# Designing a minibinder against a bacterial polymerase nucleotidyl transferase domain-containing protein

Target sequence: MNIKTVKEYEYYRKNWRDYSNRLKSEVLKVLPDAEVYVFGSVVRGNTHPTSDIDVLIVSREFKNIKKRIETHAQLRLLFLDIPFEFHLITPEKLPFYKKMAKGAIVRV

Starting binder sequence: MSERERRAVIESGIKDAVEATDDSPPSLEEVVDLIARLAGGLSDEEKERLLREIRRLLREARRRRQ

Modelled complex:
Amino acid sequence: MNIKTVKEYEYYRKNWRDYSNRLKSEVLKVLPDAEVYVFGSVVRGNTHPTSDIDVLIVSREFKNIKKRIETHAQLRLLFLDIPFEFHLITPEKLPFYKKMAKGAIVRV
Amino acid sequence: MSERERRAVIESGIKDAVEATDDSPPSLEEVVDLIARLAGGLSDEEKERLLREIRRLLREARRRRQ
Repeated sequence: MNIKTVKEYEYYRKNWRDYSNRLKSEVLKVLPDAEVYVFGSVVRGNTHPTSDIDVLIVSREFKNIKKRIETHAQLRLLFLDIPFEFHLITPEKLPFYKKMAKGAIVRV
Repeated sequence: MSERERRAVIESGIKDAVEATDDSPPSLEEVVDLIARLAGGLSDEEKERLLREIRRLLREARRRRQ
């Protein structure tokens, strides 16, 4: 394991709120009504050194598979080096994620 | 586009294609063509391999639900 890579992941995890705010800003440029949440281990505080930042992006536009694929690719390329795990969903699926997260979910 | 970027776009597209829900989505060929454009282009051979991989993953996902 590359020590420099482990320190980079740790930095991103510790600063997940800042990176999530940057993500939200980019999302709102193309999806003004979207909601952004972070959930999982970074919210609970029990992360491993290589844990991803689980992010949930909620928009009715993601019912359209083409829009979802295009948005996902754009965000992945904008944040290539940030260990985001993107979940692009419609509002109907949000209750499932909130239940699965068991309170470890915050709105950005 | 770097090889790392191409891989990331392709992997993101595969995830979305396999996790597609109901509604009347475009054909899988159209999804592969879209992924190809977003990844900076794919050869016909690469598109065929991508199509086969997505079909395999879709079959596997359906089998797991049974």

All structures and effects reported here come from computational prediction of the complex, not from measurement.

## S12K

S12, in the binder's first helix, rests against target H72 and is changed to lysine. The variant underperforms the starting design, its parent, by a wide margin in silico. No reliable binding mode emerges, so new contacts cannot be assigned. A long, positive side chain may fit poorly beside H72, with target R76 nearby.

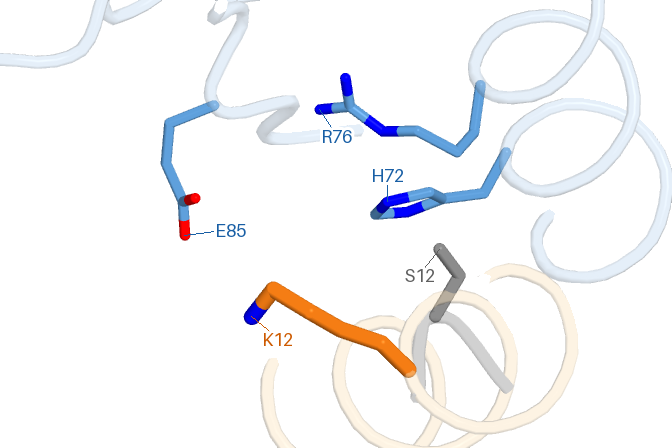
S12K beside target H72, R76 and E85, with the old side chain in gray, the new one in orange and target residues in blue. Each close-up shows one of several predicted models, with close polar atoms joined by dashes; the description keeps to bonds found in a majority of the models.

## A8S

Binder A8, one helical turn earlier, lies against target R76. Changing it to serine is computed to be strongly unfavorable, and the model cannot place the variant with confidence. Serine adds a hydroxyl and favors helices less than alanine does, so it may weaken a nonpolar contact or the helix itself.

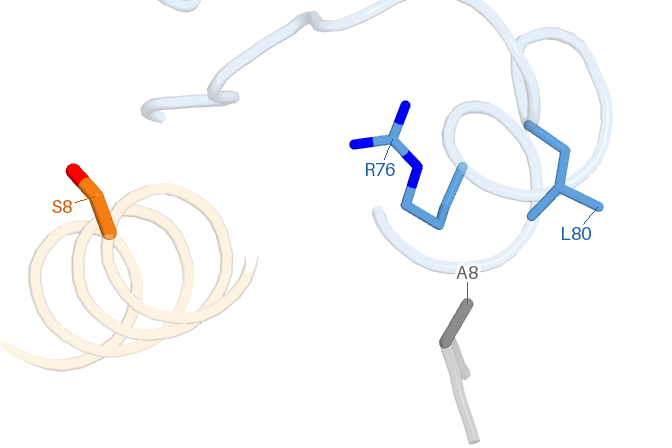
A8S laid onto the parent's pose, with target R76 and L80.

## S12R

Arginine replaces binder S12, the neighbor of target H72. This variant is expected to be a much weaker binder than the parent, and its position on the target is uncertain. The shared result with lysine suggests that length, positive charge or both are poorly tolerated here.

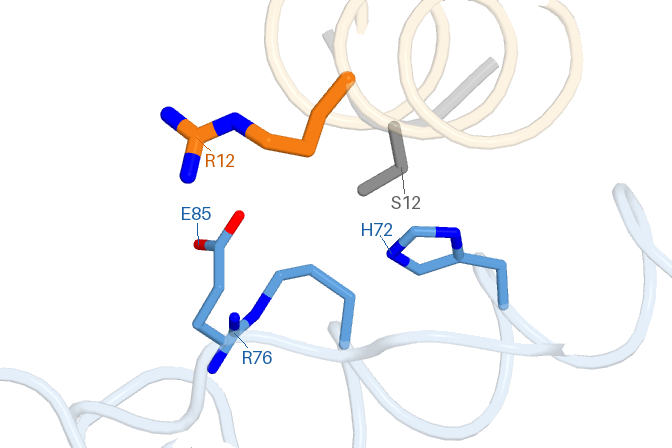
S12R laid onto the parent's pose, with target H72, R76 and E85.

## T21G

T21, in a binder loop, only grazes target R68 and is changed to glycine. In silico, the variant falls far below the parent. G21 has no persistent target contact and the binder shifts, separating its A8 from target R76, its L34 from E70 and its L38 from A73. Glycine may loosen a loop that helps position the two helices.

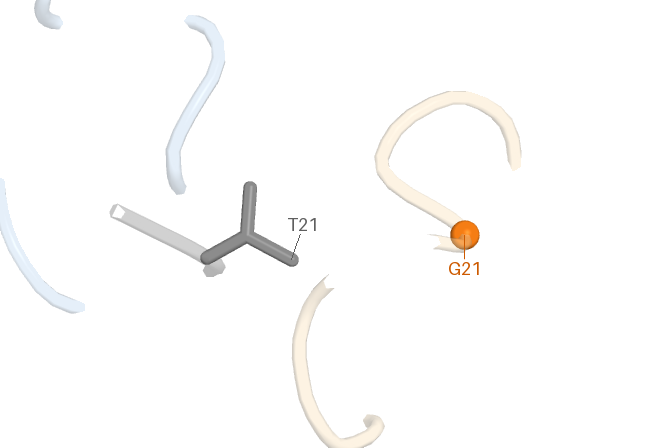
T21G with the parent binder laid onto the new pose, where no target residue is close enough to be drawn.

## D23E

Binder D23, also in the loop, touches target K63. Glutamate keeps the charge and adds one methylene. The change is computed to be highly unfavorable and yields no dependable model of the complex. The contacts do not explain so large an effect, although the shorter aspartate may help shape the loop.

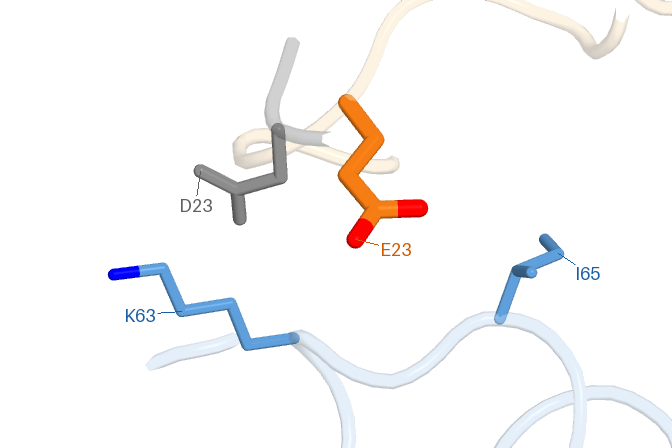
D23E laid onto the parent's pose, with target K63 and I65.

## L38F

L38, in the binder's second helix, nestles against target I69, E70 and A73. With phenylalanine in its place, the variant is expected to bind far more weakly, and no convincing pose is found. The rigid aromatic ring is plausibly too bulky for the space that leucine fills against the target helix.

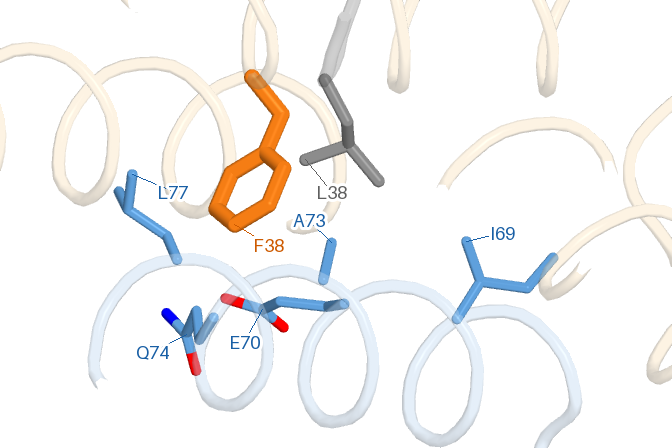
L38F with target I69, E70, A73, Q74 and L77.

## A17I

A17, in the binder's first helix, makes no lasting contact with the target and is changed to isoleucine. The variant outperforms the parent in silico. I17 reaches target I69, while binder D16 gains contact with target R68 and binder E30 forms a salt bridge with target K66. The larger hydrophobic side chain probably fills space beside I69 and helps seat the surrounding residues. A17I is carried forward, and this variant becomes the parent.

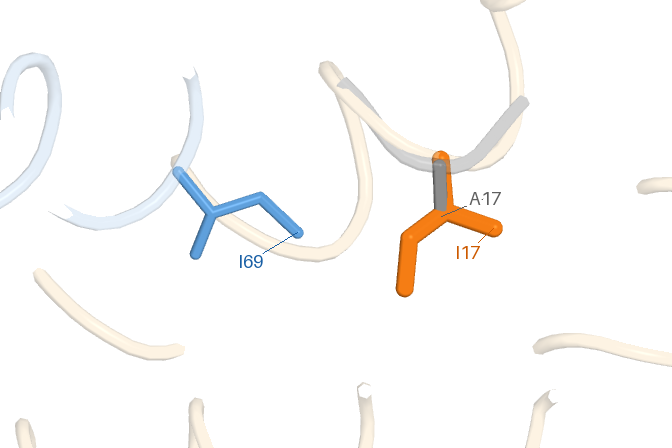
A17I with target I69.

## E5Q

Binder E5, near the start of the first helix, leans on target L77. Glutamine removes its charge while preserving its shape. The change is computed to be roughly neutral and is not kept. Q5 still touches L77, which suggests that this contact does not need the negative charge.

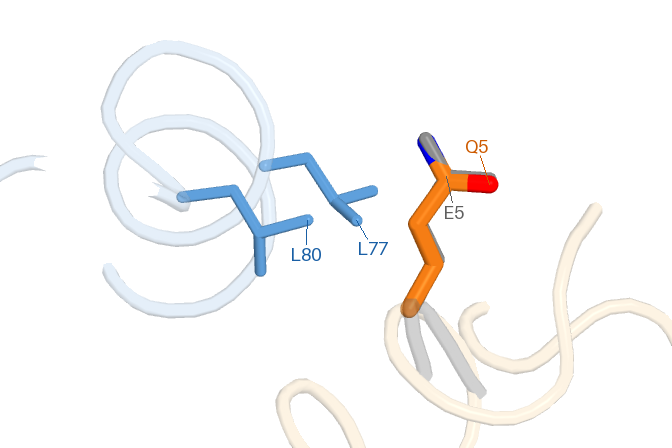
E5Q with target L77 and L80.

## E5L

The same binder glutamate, in contact with target L77, is changed to leucine. The variant markedly underperforms in silico. L5 touches target R76, L77 and L80, and binder D23 gains a salt bridge with target R68, but binder V9 loses its contact with L77. Leucine may compete with V9 for that surface, so the added contacts need not mean a better fit.

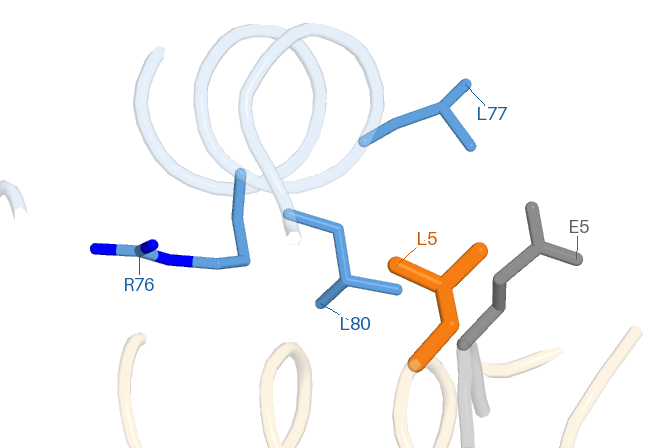
E5L with target R76, L77 and L80.

## S12T

Threonine adds a methyl group to binder S12, which sits against target H72. The variant is expected to bind about as well as the parent, and serine is retained. T12 touches both H72 and R76 of the target, while binder D16 loses contact with target R68. Taken with the lysine and arginine results, this suggests that the site suits a small, uncharged side chain.

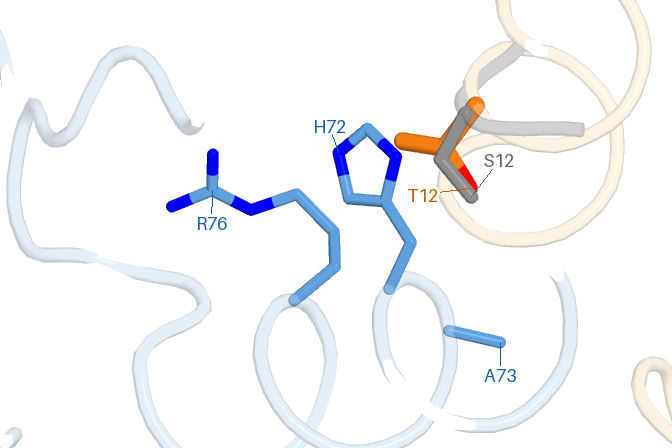
S12T with target H72, A73 and R76.

## D16N

D16, in the binder's first helix, contacts target R68, I69 and H72 and forms a hydrogen bond with H72. Changing it to asparagine makes little difference in silico, and the parent stands. N16 keeps the bond to H72, still touches R68 and adds a backbone hydrogen bond with it, but leaves I69. Binder D23 gains a salt bridge with target K63, whereas the contact of binder I17 with I69 and the bridge from binder E30 to K66 disappear. These gains and losses may roughly cancel.

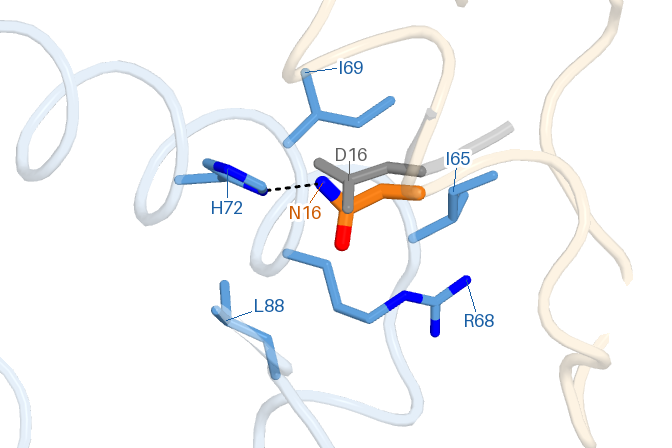
D16N with target I65, R68, I69, H72 and L88.

## D16E

Binder D16, which lies against target R68, I69 and H72 and hydrogen-bonds to the histidine, is lengthened to glutamate. The variant is expected to be a stronger binder than the parent. E16 preserves these interactions and adds a salt bridge with R68. The extra methylene probably brings the carboxylate within reach of the arginine, which would explain why removing the shorter aspartate's charge has little net effect. D16E joins A17I in the new parent.

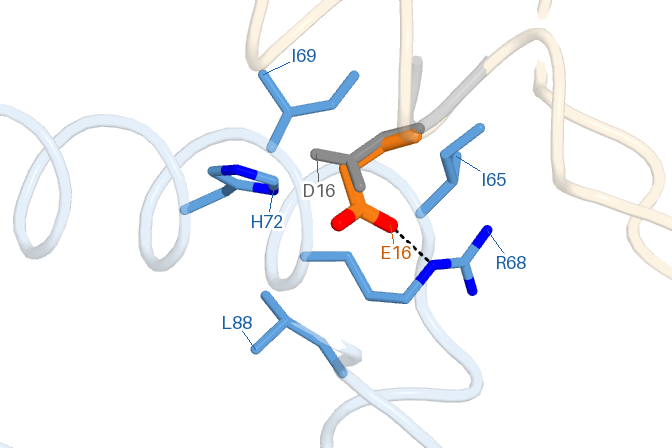
D16E with target I65, R68, I69, H72 and L88.

## A8L

Leucine replaces binder A8, which touches target R76. The variant performs on a par with the parent in silico and is not adopted. L8 contacts target R76 and L80, binder E5 also reaches L80, and binder R4 forms a hydrogen bond to the L80 backbone. The site appears to have room for a larger residue without rewarding it. Unlike serine, both alanine and leucine are nonpolar and favor helices, which may be what matters.

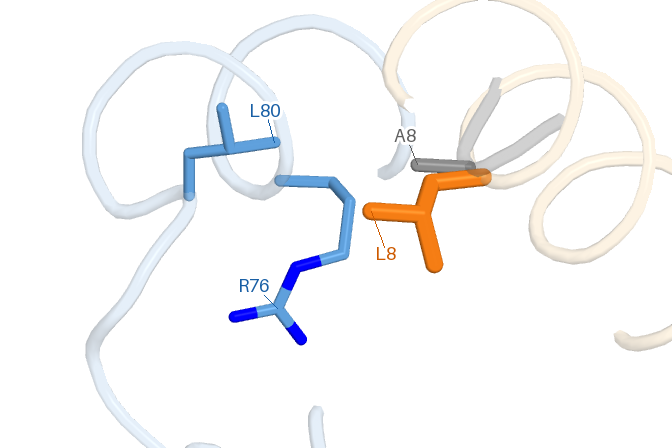
A8L with target R76 and L80.

## R7E

R7, in the binder's first helix, has no stable contact with the target. Reversing its charge with glutamate is computed to have essentially no effect, so arginine stays. E7 likewise remains out of steady contact, consistent with a position outside the interface.

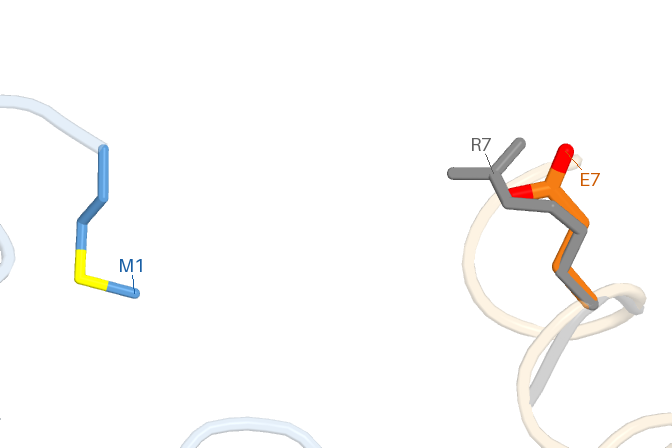
R7E with target M1.

## E30A

E30, in the binder's second helix, forms a salt bridge with target K66 and is shortened to alanine. Predicted binding is about unchanged, and the parent is retained. A30 only brushes K66, so the bridge seems dispensable. Ion pairs at the edge of an interface often contribute little because water competes for both charges.

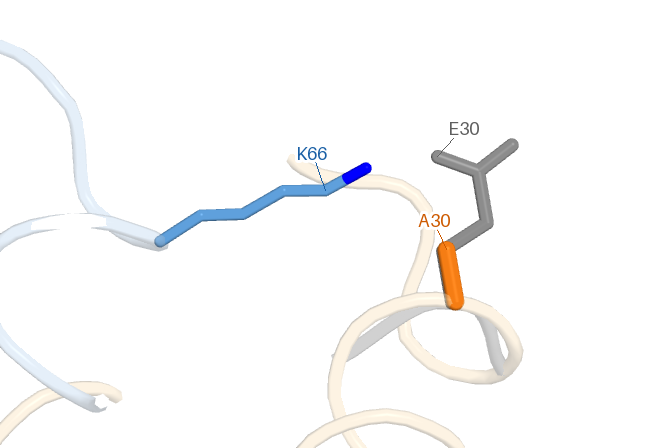
E30A with target K66.

## G13M

G13, in the binder's first helix, makes only a glancing contact with target I69. Changing it to methionine is computed to be unfavorable. M13 meets target I69 and A73, binder A20 and D23 reach target I65, and binder P26 reaches I69. However, binder V9 loses contact with target A73, V31 with I69, and L34 with K66. The new side chain may act as a wedge that disturbs the packing of both binder helices.

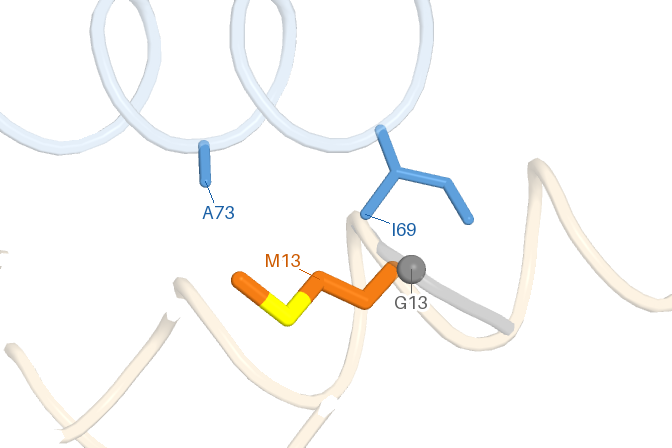
G13M with target I69 and A73.

## E5V

Valine replaces binder E5, next to target L77. This variant is expected to be a weaker binder than the parent. V5 still touches L77, but binder V9 comes away from target A73. Both branched hydrophobic replacements at position 5 thus cost V9 a contact, which suggests that the unbranched stem of glutamate or glutamine fits better beside it.

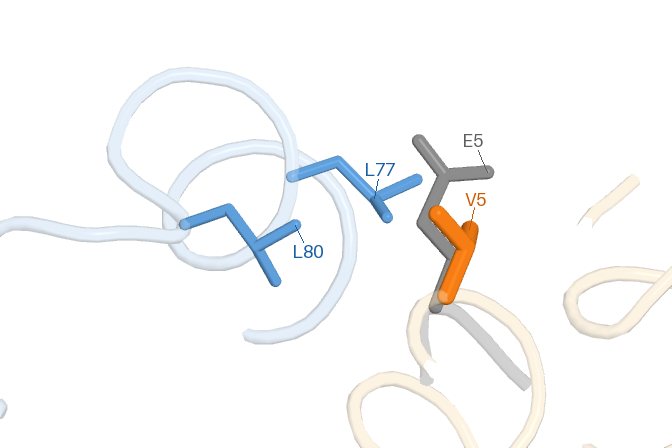
E5V with target L77 and L80.

## G13V

Binder G13, at the fringe of contact with target I69, is changed to valine. The variant underperforms the parent in silico. V13 packs against I69 and binder D23 gains contact with target I65, but binder V9, V31 and L34 lose the same contacts as with methionine. This repeated pattern suggests that glycine leaves room for the binder to lie close to the target helix.

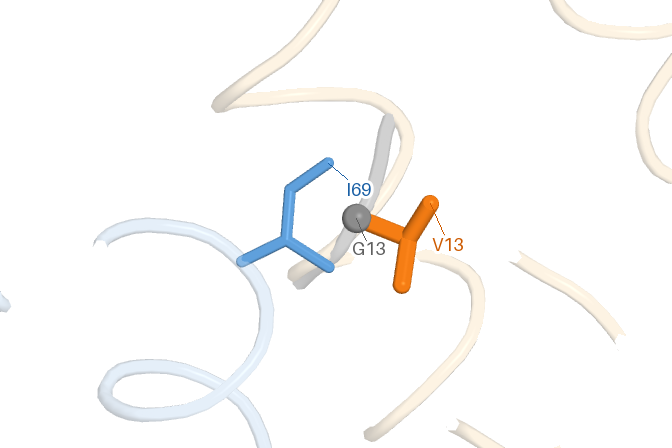
G13V with target I69.

## The resulting design

The best design carries D16E and A17I. It outperforms the starting binder in silico, and its interface is predicted with confidence.

Final binder sequence: MSERERRAVIESGIKEIVEATDDSPPSLEEVVDLIARLAGGLSDEEKERLLREIRRLLREARRRRQ

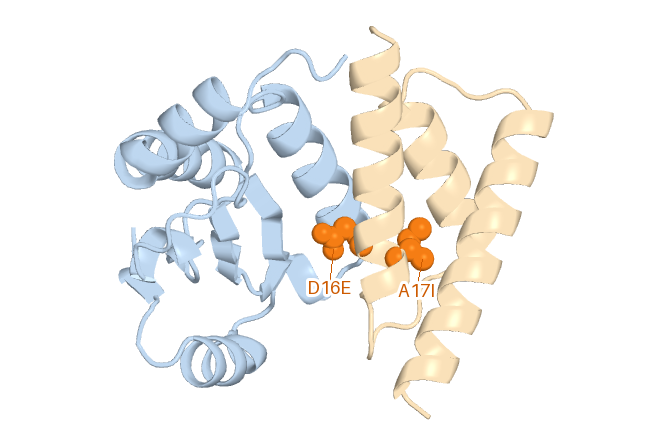
The final complex, with the target in pale blue, the binder in pale orange and the side chains that differ from the start as orange spheres.

## What this target wants from a binder

The predictions favor hydrophobic cover along the target helix that carries I69, A73 and L77. Binder I17, V31, L34 and L38 surround I69, while V9 lies over A73 and L77. Isoleucine is preferred to alanine at binder position 17, and leucine is strongly preferred to phenylalanine at 38.

Around this patch, the models favor glutamate at binder position 16, long enough to pair with target R68 while hydrogen-bonding to H72. Binder K15 pairs with target E85 and bonds to the F86 backbone, and binder R4 pairs with target D81 and touches L80. The roles of R4, V9, K15, V31 and L34 rest on modelled contacts alone, since none is varied. The charges at binder positions 7 and 30 appear to matter little.

Elsewhere on the binder's first helix, the predictions favor glutamate or glutamine at 5, alanine or leucine at 8, serine or threonine at 12, and glycine at 13. They argue against leucine or valine at 5, serine at 8, lysine or arginine at 12, and methionine or valine at 13. In the loop, T21 and D23 are strongly preferred to glycine and glutamate, respectively. Overall, the models favor changes that add a contact while preserving the existing packing, and disfavor those that gain contacts by displacing their neighbors.